Q: The target is a YceI-like lipid/polyisoprenoid-binding protein from Pseudomonadota: MKKLIFTAAVAVASTAVLADDYSIDLAHSSVHFTAGHLGFSKTIGRFNEFEGQFSDTAGSESVSITIQADSIDSNHTDRDKHLRSPDFFDVKQYPTITFTSTEFTGDTLTGELTMHGQTNTVTLDVNVIGEGEDPWGGYRKGYEATGTLVRSEWGIDYFLPGVPDEVELEIQIEGIRQ

The starting design is a 72-residue minibinder: SAIVRRIERETLEELQAKYRPQFVDFERRLAEARENGGNEARVAEINVEFKALQRKVQAEFNPMMAEALAAQ

In silico complex, binder last:
């Protein structure tokens, strides 16, 4: 017996910009990750190129971010080359990392993270850092997001357990209201 | 769950400590193979050996994880 599947109502995207939409300012935003190394220390890396937008409209909060995987930067040229290779991010096959929110409830952000060709749900802790008028006549809002990923859930399992499965995230997003 | 994630972390930390000398050795050998313009054939050989070690670690992890969960 076939189960009837409800088609989700498709919201028609308006061409009008919502008052509470923000475009991410890359110059004042960062995506950092931290991974252990052999139990001796932790290595910090970042992605230098990404774009996206968020909305803080009450009842319809959202985030959408696209990261260029080849922009990975751990401050070590040979390590970054290896991180771009098929052992890790395989950036030639999977050039982008994307996050699309499904629920944003003020201090918790849940969404679908697509990385290394695999999509999994992640939940991040979020804090508003601040908001207000900027020196150029615009309005800005900033968030900090933190969480932990298990990299093998995206098939990125090279060098386990020498580099642990858990990877810590620290993300700063400053947006300009459109 | 929080319990499962804690046990997984502790189990992997135990295996990391147990196999740390081998991982240190692989890092040294990879670094040596990449010196002076690099040796791609040698790097590939070392990675084959490393993947064999990784399979061994996974084979130990599974029963250790199951045993640790059962002890809860």
């Amino acid at each position: 017996m076939k189960k009837l599947i409800f088609t989700a109502a498709v919201a028609v995207a308006s061409t009008a910009v919502l008052a509470d939409d923000y475009s991410i300012d890359l110059a004042h935003s960062s995506v950092h990750f931290t991974a252990g190394h052999l139990g001796f220390s932790k290595t910090i890396g970042r992605f230098n190129e990404f774009e996206g937008q968020f909305s803080d409209t009450a009842g319809s909060e959202s985030v959408s971010i696209t990261i260029q995987a080849d922009s990975i930067d751990s401050n070590h040229t040979d390590r970054d080359k290896h991180l771009r290779s098929p052992d890790f991010f395989d950036v030639k096959q999977y050039p982008t990392i994307t996050f699309t929110s499904t629920e944003f409830t003020g201090d918790t952000l849940t969404g679908e993270l697509t990385m290394h060709g695999q999509t999994n749900t992640v939940t991040l802790d979020v804090n508003v850092i601040g908001e207000g008028e900027d020196p150029w006549g615009g309005y800005r809002k900033g968030y900090e997001a933190t969480g932990t990923l298990v990299r093998s859930e995206w098939g990125i399992d090279y060098f386990l357990p020498g580099v642990p499965d858990e990877v810590e995230l620290e993300i700063q997003i400053e947006g300009i209201r459109q | 769950s929080a319990i499962v994630r804690r046990i997984e972390r502790e189990t992997l930390e135990e295996l990391q400590a147990k196999y740390r000398p081998q991982f240190v050795d692989f890092e040294r050998r990879l670094a040596e193979a990449r010196e002076n313009g690099g040796n791609e054939a040698r790097v590939a050989e070392i990675n084959v050996e490393f993947k064999a070690l990784q399979r061994k670690v996974q084979a130990e992890f599974n029963p250790m994880m199951a045993e640790a969960l059962a002890a809860q």

How does it sit?

A: Two binder helices lie against the target's D157–G162 loop. Binder F23, on the first, covers target L38 and F159–G162, while F50, on the second, meets target Y158 and F159. All structures and effects on binding here are computer predictions, not measurements.

Q: What do E8D and L15K do?

A: On the first helix, E8 lies near the like-charged target D165, and L15 grazes target P161. The pair is predicted to be damaging. No reliable pose emerges, so contacts cannot explain why.

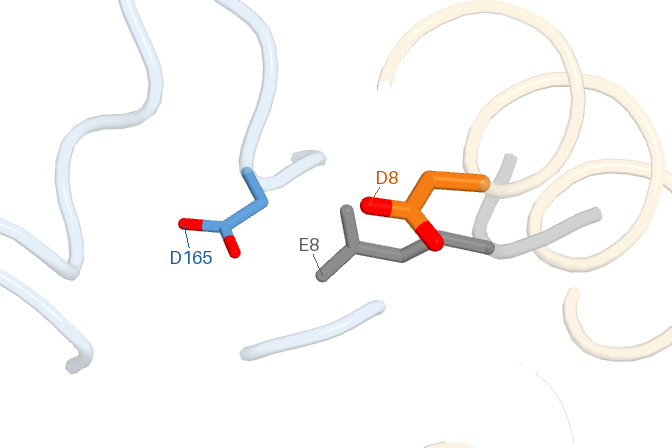
E8D beside target D165, with the old side chain gray, the new one orange and target residues blue. Throughout, dashed lines are the polar contacts of just the one model drawn; some don't hold up in repeat predictions, and the text doesn't count them.

Q: And L15M with N47Y?

A: L15 has that light touch on target P161, while N47, on the second helix, hydrogen-bonds to target Y158. This design is computed to be unfavorable. Its placement is uncertain, and either mutation could be responsible.

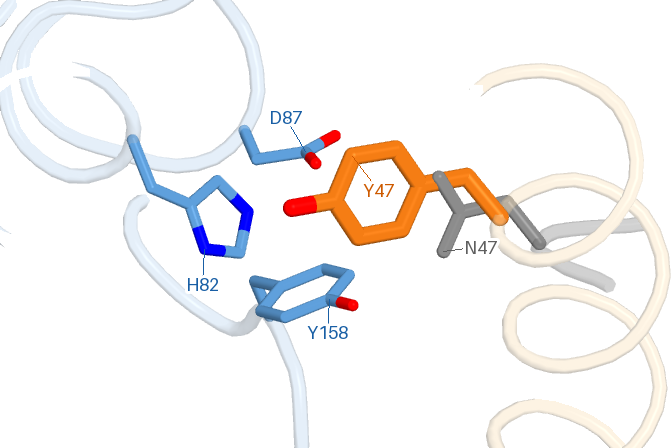
N47Y with target H82, D87 and Y158.

Q: What about F50L alone?

A: F50 rests against target Y158 and F159. Leucine is predicted to be strongly advantageous, and this design becomes the current lead. L50 keeps both contacts, binder F26 and Q54 now meet target F159, and Q54 adds a hydrogen bond to the target's L160 backbone. The smaller side chain probably lets both helices settle against the loop.

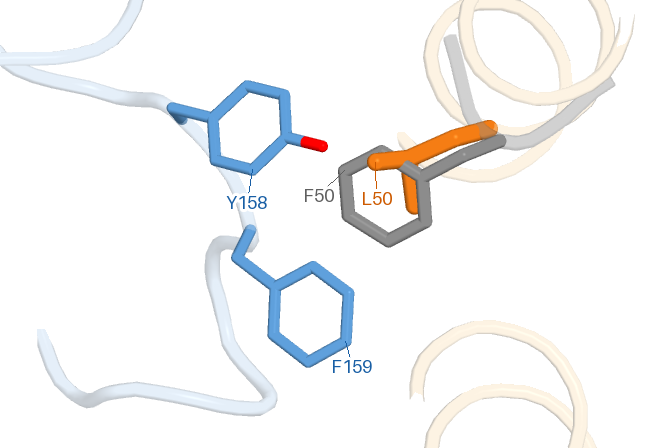
F50L against target Y158 and F159.

Q: With L50 in place, how do L15Y and K51R fare?

A: L15 brushes target P161, and K51, on the second helix, brushes target Y158. Together the mutations are computed to be unfavorable. R51 gains a salt bridge to target D157 and packing on Y158, but Y15 finds no lasting partner. Binder R9 loses its salt bridge to target E166 as R5 gains one, and binder Q16 and F26 lose packing, suggesting that the first helix shifts.

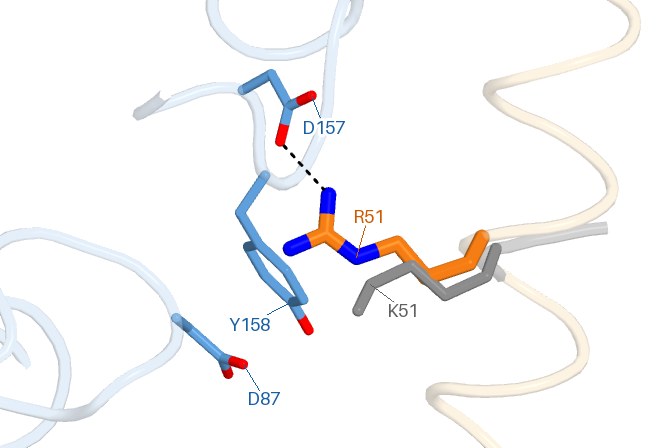
K51R near target D87, D157 and Y158.

Q: What happens with F23D and R34L?

A: F23 covers target F159–G162, and R34, at the first helix's end, hydrogen-bonds to target H82. The design is predicted to be severely damaging, with no dependable pose. A carboxylate against that nonpolar surface is plausibly costly, though R34L may contribute.

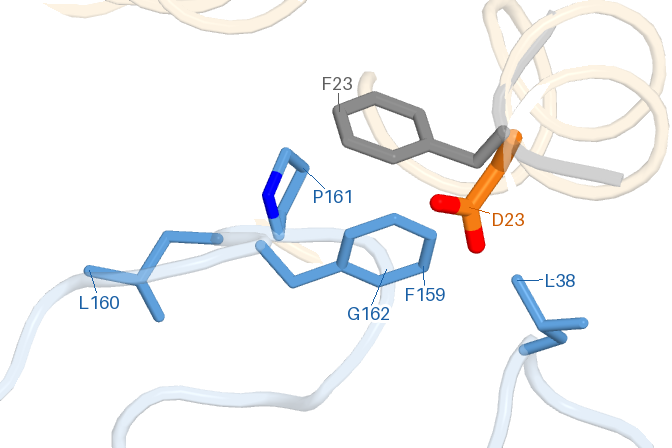
F23D laid onto the earlier design's pose, with target L38 and F159–G162.

Q: How about E8H with R34W?

A: E8 has no stable contact in the current lead, while R34 leans on and bonds to target H82. This pair is computed to be favorable, and both carry forward. H8 rests on target D165. W34 keeps the hydrogen bond and spreads across target K81, H82 and S85. Binder L30 also reaches target Y158 and F159, and binder N47 bonds to target D87. Broader packing and one less acid near the target's acidic patch may both help.

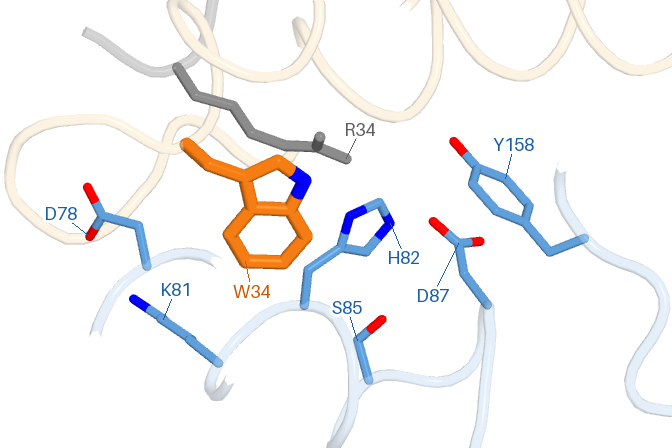
R34W with target K81, H82 and S85.

Q: What comes of R9G and E27K?

A: Both sit on the first helix, where R9 forms a salt bridge with target E166 and E27 hydrogen-bonds to and lies against target H37. The result is computed to be highly unfavorable. G9 loses contact, and K27 keeps only the hydrogen bond. The missing charge pair, reduced packing and glycine's poor helix propensity could all matter.

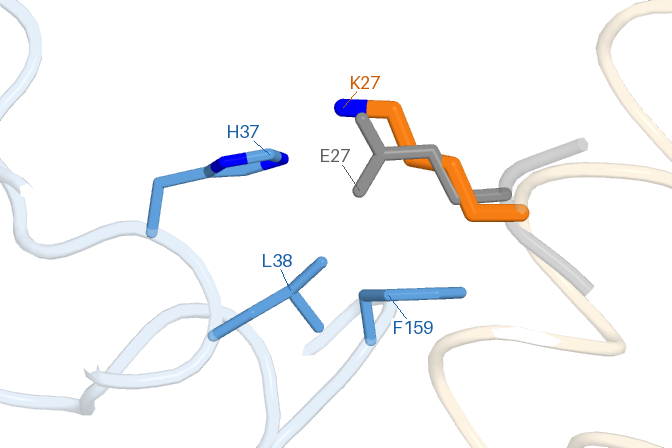
E27K beside target H37, L38 and F159.

Q: And W34R with E35S?

A: W34 spans target K81, H82 and S85, while E35, in the binder's loop, skims target D78. These mutations are predicted to be damaging. R34 holds target H82 and forms a salt bridge with D87, but S35 has no steady partner. Binder L30 loses its packing, and N47 its bond to target D87. A broad ring seems to suit this site better than a charge, although E35S clouds the comparison.

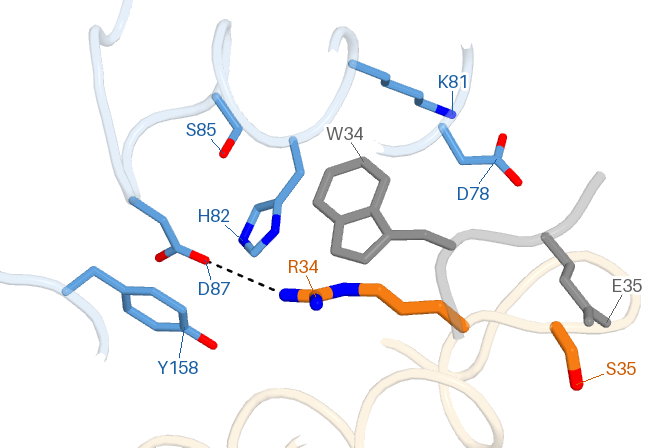
W34R and E35S near target D78, K81, H82, S85 and D87.

Q: What do V24A and L50Y do?

A: V24, on the first helix, touches target F40, and L50 touches target Y158 and F159. The combination is predicted to be very damaging. A24 loses its partner. Y50 adds a bond to the target's F159 backbone, but binder Q54 loses two backbone bonds. As with phenylalanine, a ring at position 50 may crowd the loop, though the shortened position 24 could share the blame.

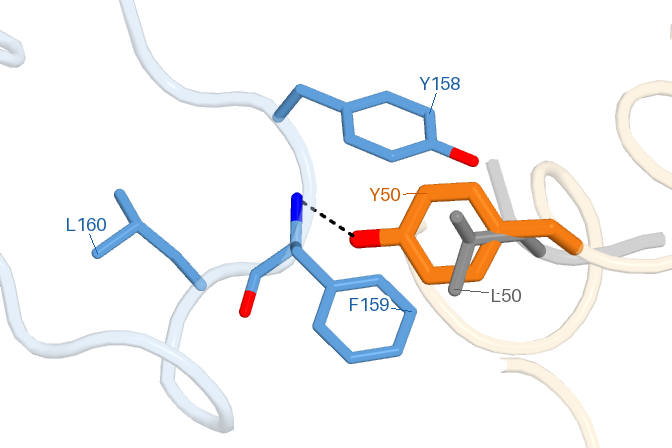
L50Y against target Y158, F159 and L160.

Q: What about W34T and Q54N?

A: W34 covers the patch around target H82. Q54, on the second helix, bonds to the backbone of target D157, F159 and L160. This design is computed to be strongly unfavorable and cannot be placed reliably. Threonine offers less surface, and asparagine may be too short to reach the loop.

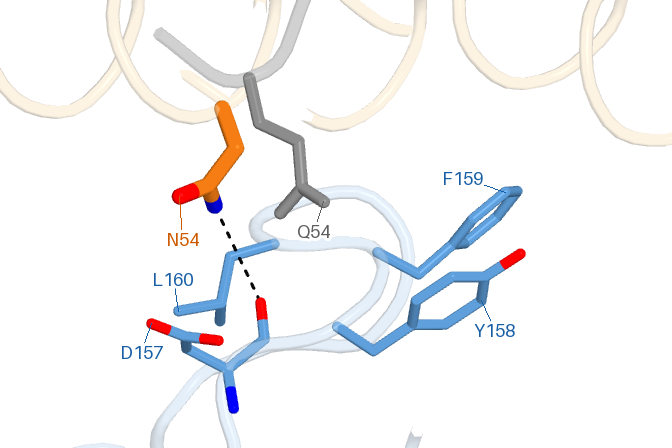
Q54N beside target D157–L160.

Q: And N47V with Q54E?

A: N47 hydrogen-bonds to target D87 and Y158, and Q54 makes those three backbone bonds. Replacing both is predicted to be heavily damaging. V47 only grazes target D87, E54 keeps just the bond to target F159, and binder F26 and L30 lose packing. The amides likely matter because they can both donate and accept hydrogen bonds, unlike either new side chain.

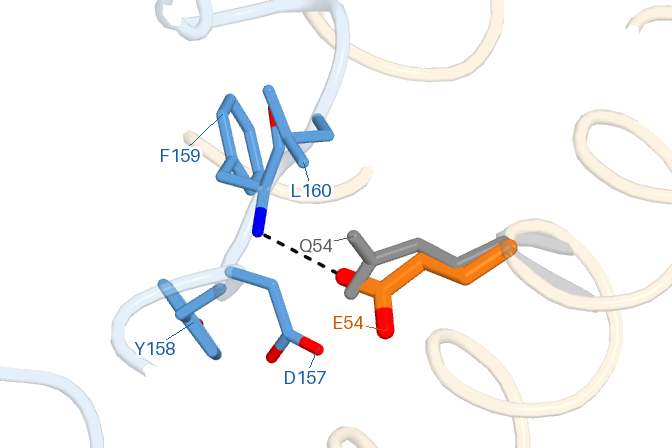
Q54E beside target D157–L160.

Q: How do E27D and K51R fare?

A: E27 engages target H37, while K51 now has no consistent contact. The pair is predicted to be advantageous and joins the current lead. The shorter D27 keeps the hydrogen bond and nestles against target L38 and F159. R51 pairs with target D157 and lies along Y158. Either could supply the gain. R51 makes the same contacts alongside L15Y, hinting that tyrosine is that design's problem.

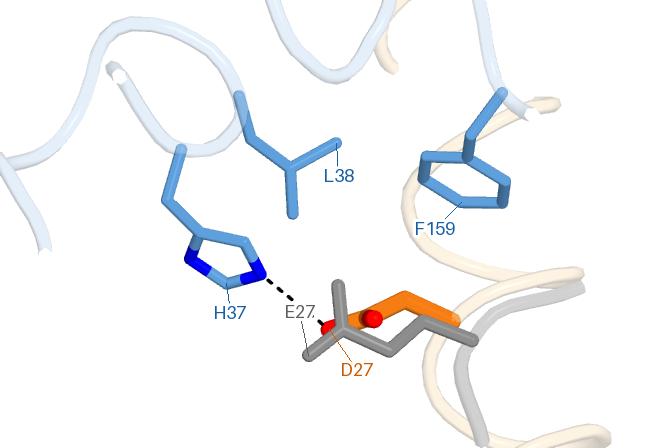
E27D with target H37, L38 and F159.

Q: What does R51F do on its own?

A: R51 has the salt bridge to target D157 and the packing on Y158. Phenylalanine is predicted to be tolerated, with about the same result, so the current lead keeps arginine. F51 still lies on target Y158, and binder L12 picks up target P161. The salt bridge appears dispensable when packing remains.

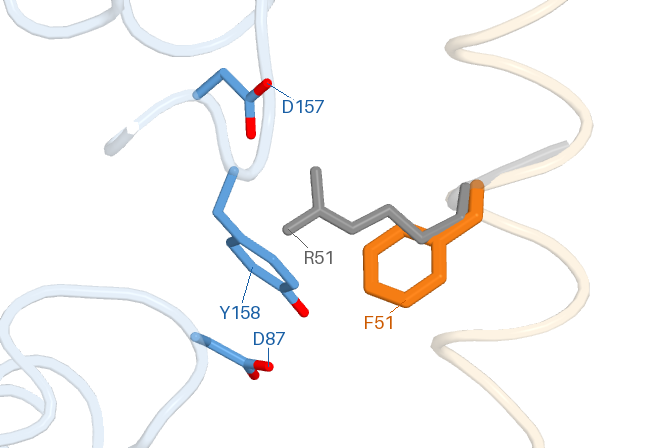
R51F near target D87, D157 and Y158.

Q: And L12K with R51K?

A: L12, on the first helix, rests on target D165, and R51 engages target D157 and Y158. This design is computed to be unfavorable. K12 forms a salt bridge with target E166, but binder R9 loses its own, and binder H8 loses a hydrogen bond to target D165. K51 holds neither partner. One lysine may merely displace existing contacts, while the other seems to lack the flat surface of arginine or phenylalanine.

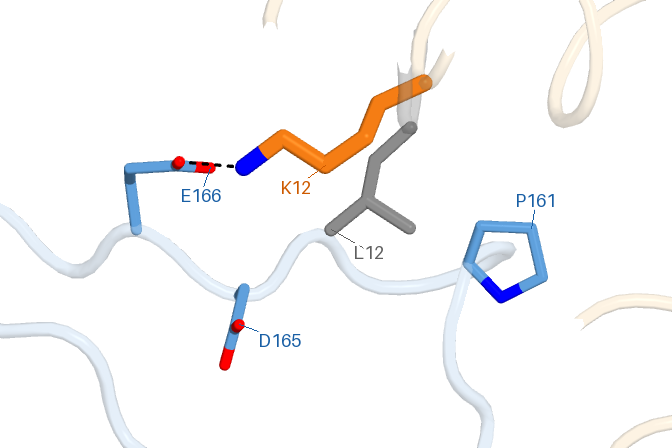
L12K near target P161, D165 and E166.

Q: What happens with R9Y and F23I?

A: R9 pairs with target E166, and F23 lies across target F159–G162. The change is predicted to be severely damaging. Y9 hardly reaches its partner, and I23 misses target L160. Binder Q54 loses its bond to that residue, and binder R51 its packing on target Y158. Losing the charge pair and the ring's coverage may both count.

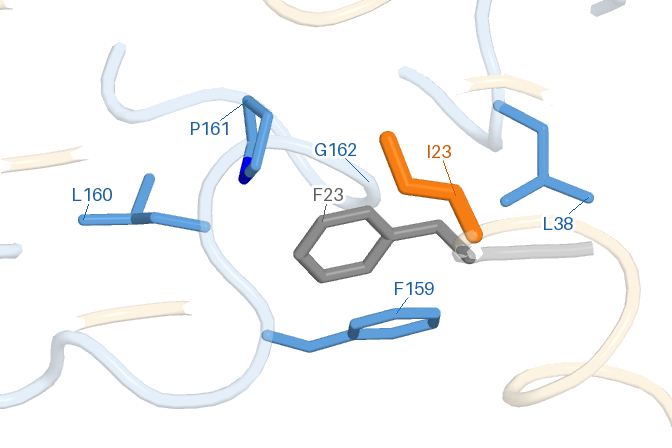
F23I with target L38 and F159–G162.

Q: Which design comes out best?

A: The one carrying E8H, E27D, R34W, F50L and K51R, which has a confidently modelled interface and is computed to be far more favorable than the start: SAIVRRIHRETLEELQAKYRPQFVDFDRRLAEAWENGGNEARVAEINVELRALQRKVQAEFNPMMAEALAAQ

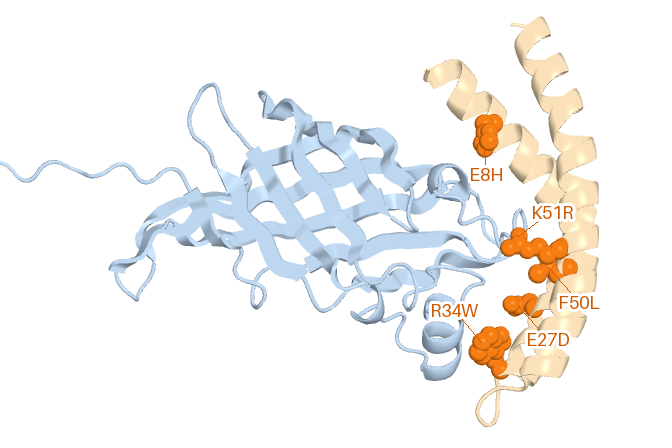
The final complex, with the target pale blue, the binder pale orange and side chains that differ from the start as orange spheres.

Q: What does this target want from a binder?

A: The predictions favor close nonpolar packing around the target's Y158–P161 stretch, supplied by binder F23, F26, L30, V57 and a compact leucine at 50, the only gain traced to a single mutation. Around that core, they favor hydrogen-bonding amides at binder N47 and Q54, a broad ring at 34, and arginine or phenylalanine at 51. Binder D27 suits target H37, while binder H8 and R9 suit the acidic target D165 and E166.

They disfavor aromatic bulk at binder position 50. Less certainly, since the mutations come in pairs, they also disfavor acids at 23 or 54, lysine at 12 or 27, shorter side chains at 24, 34 or 54, and losing R9.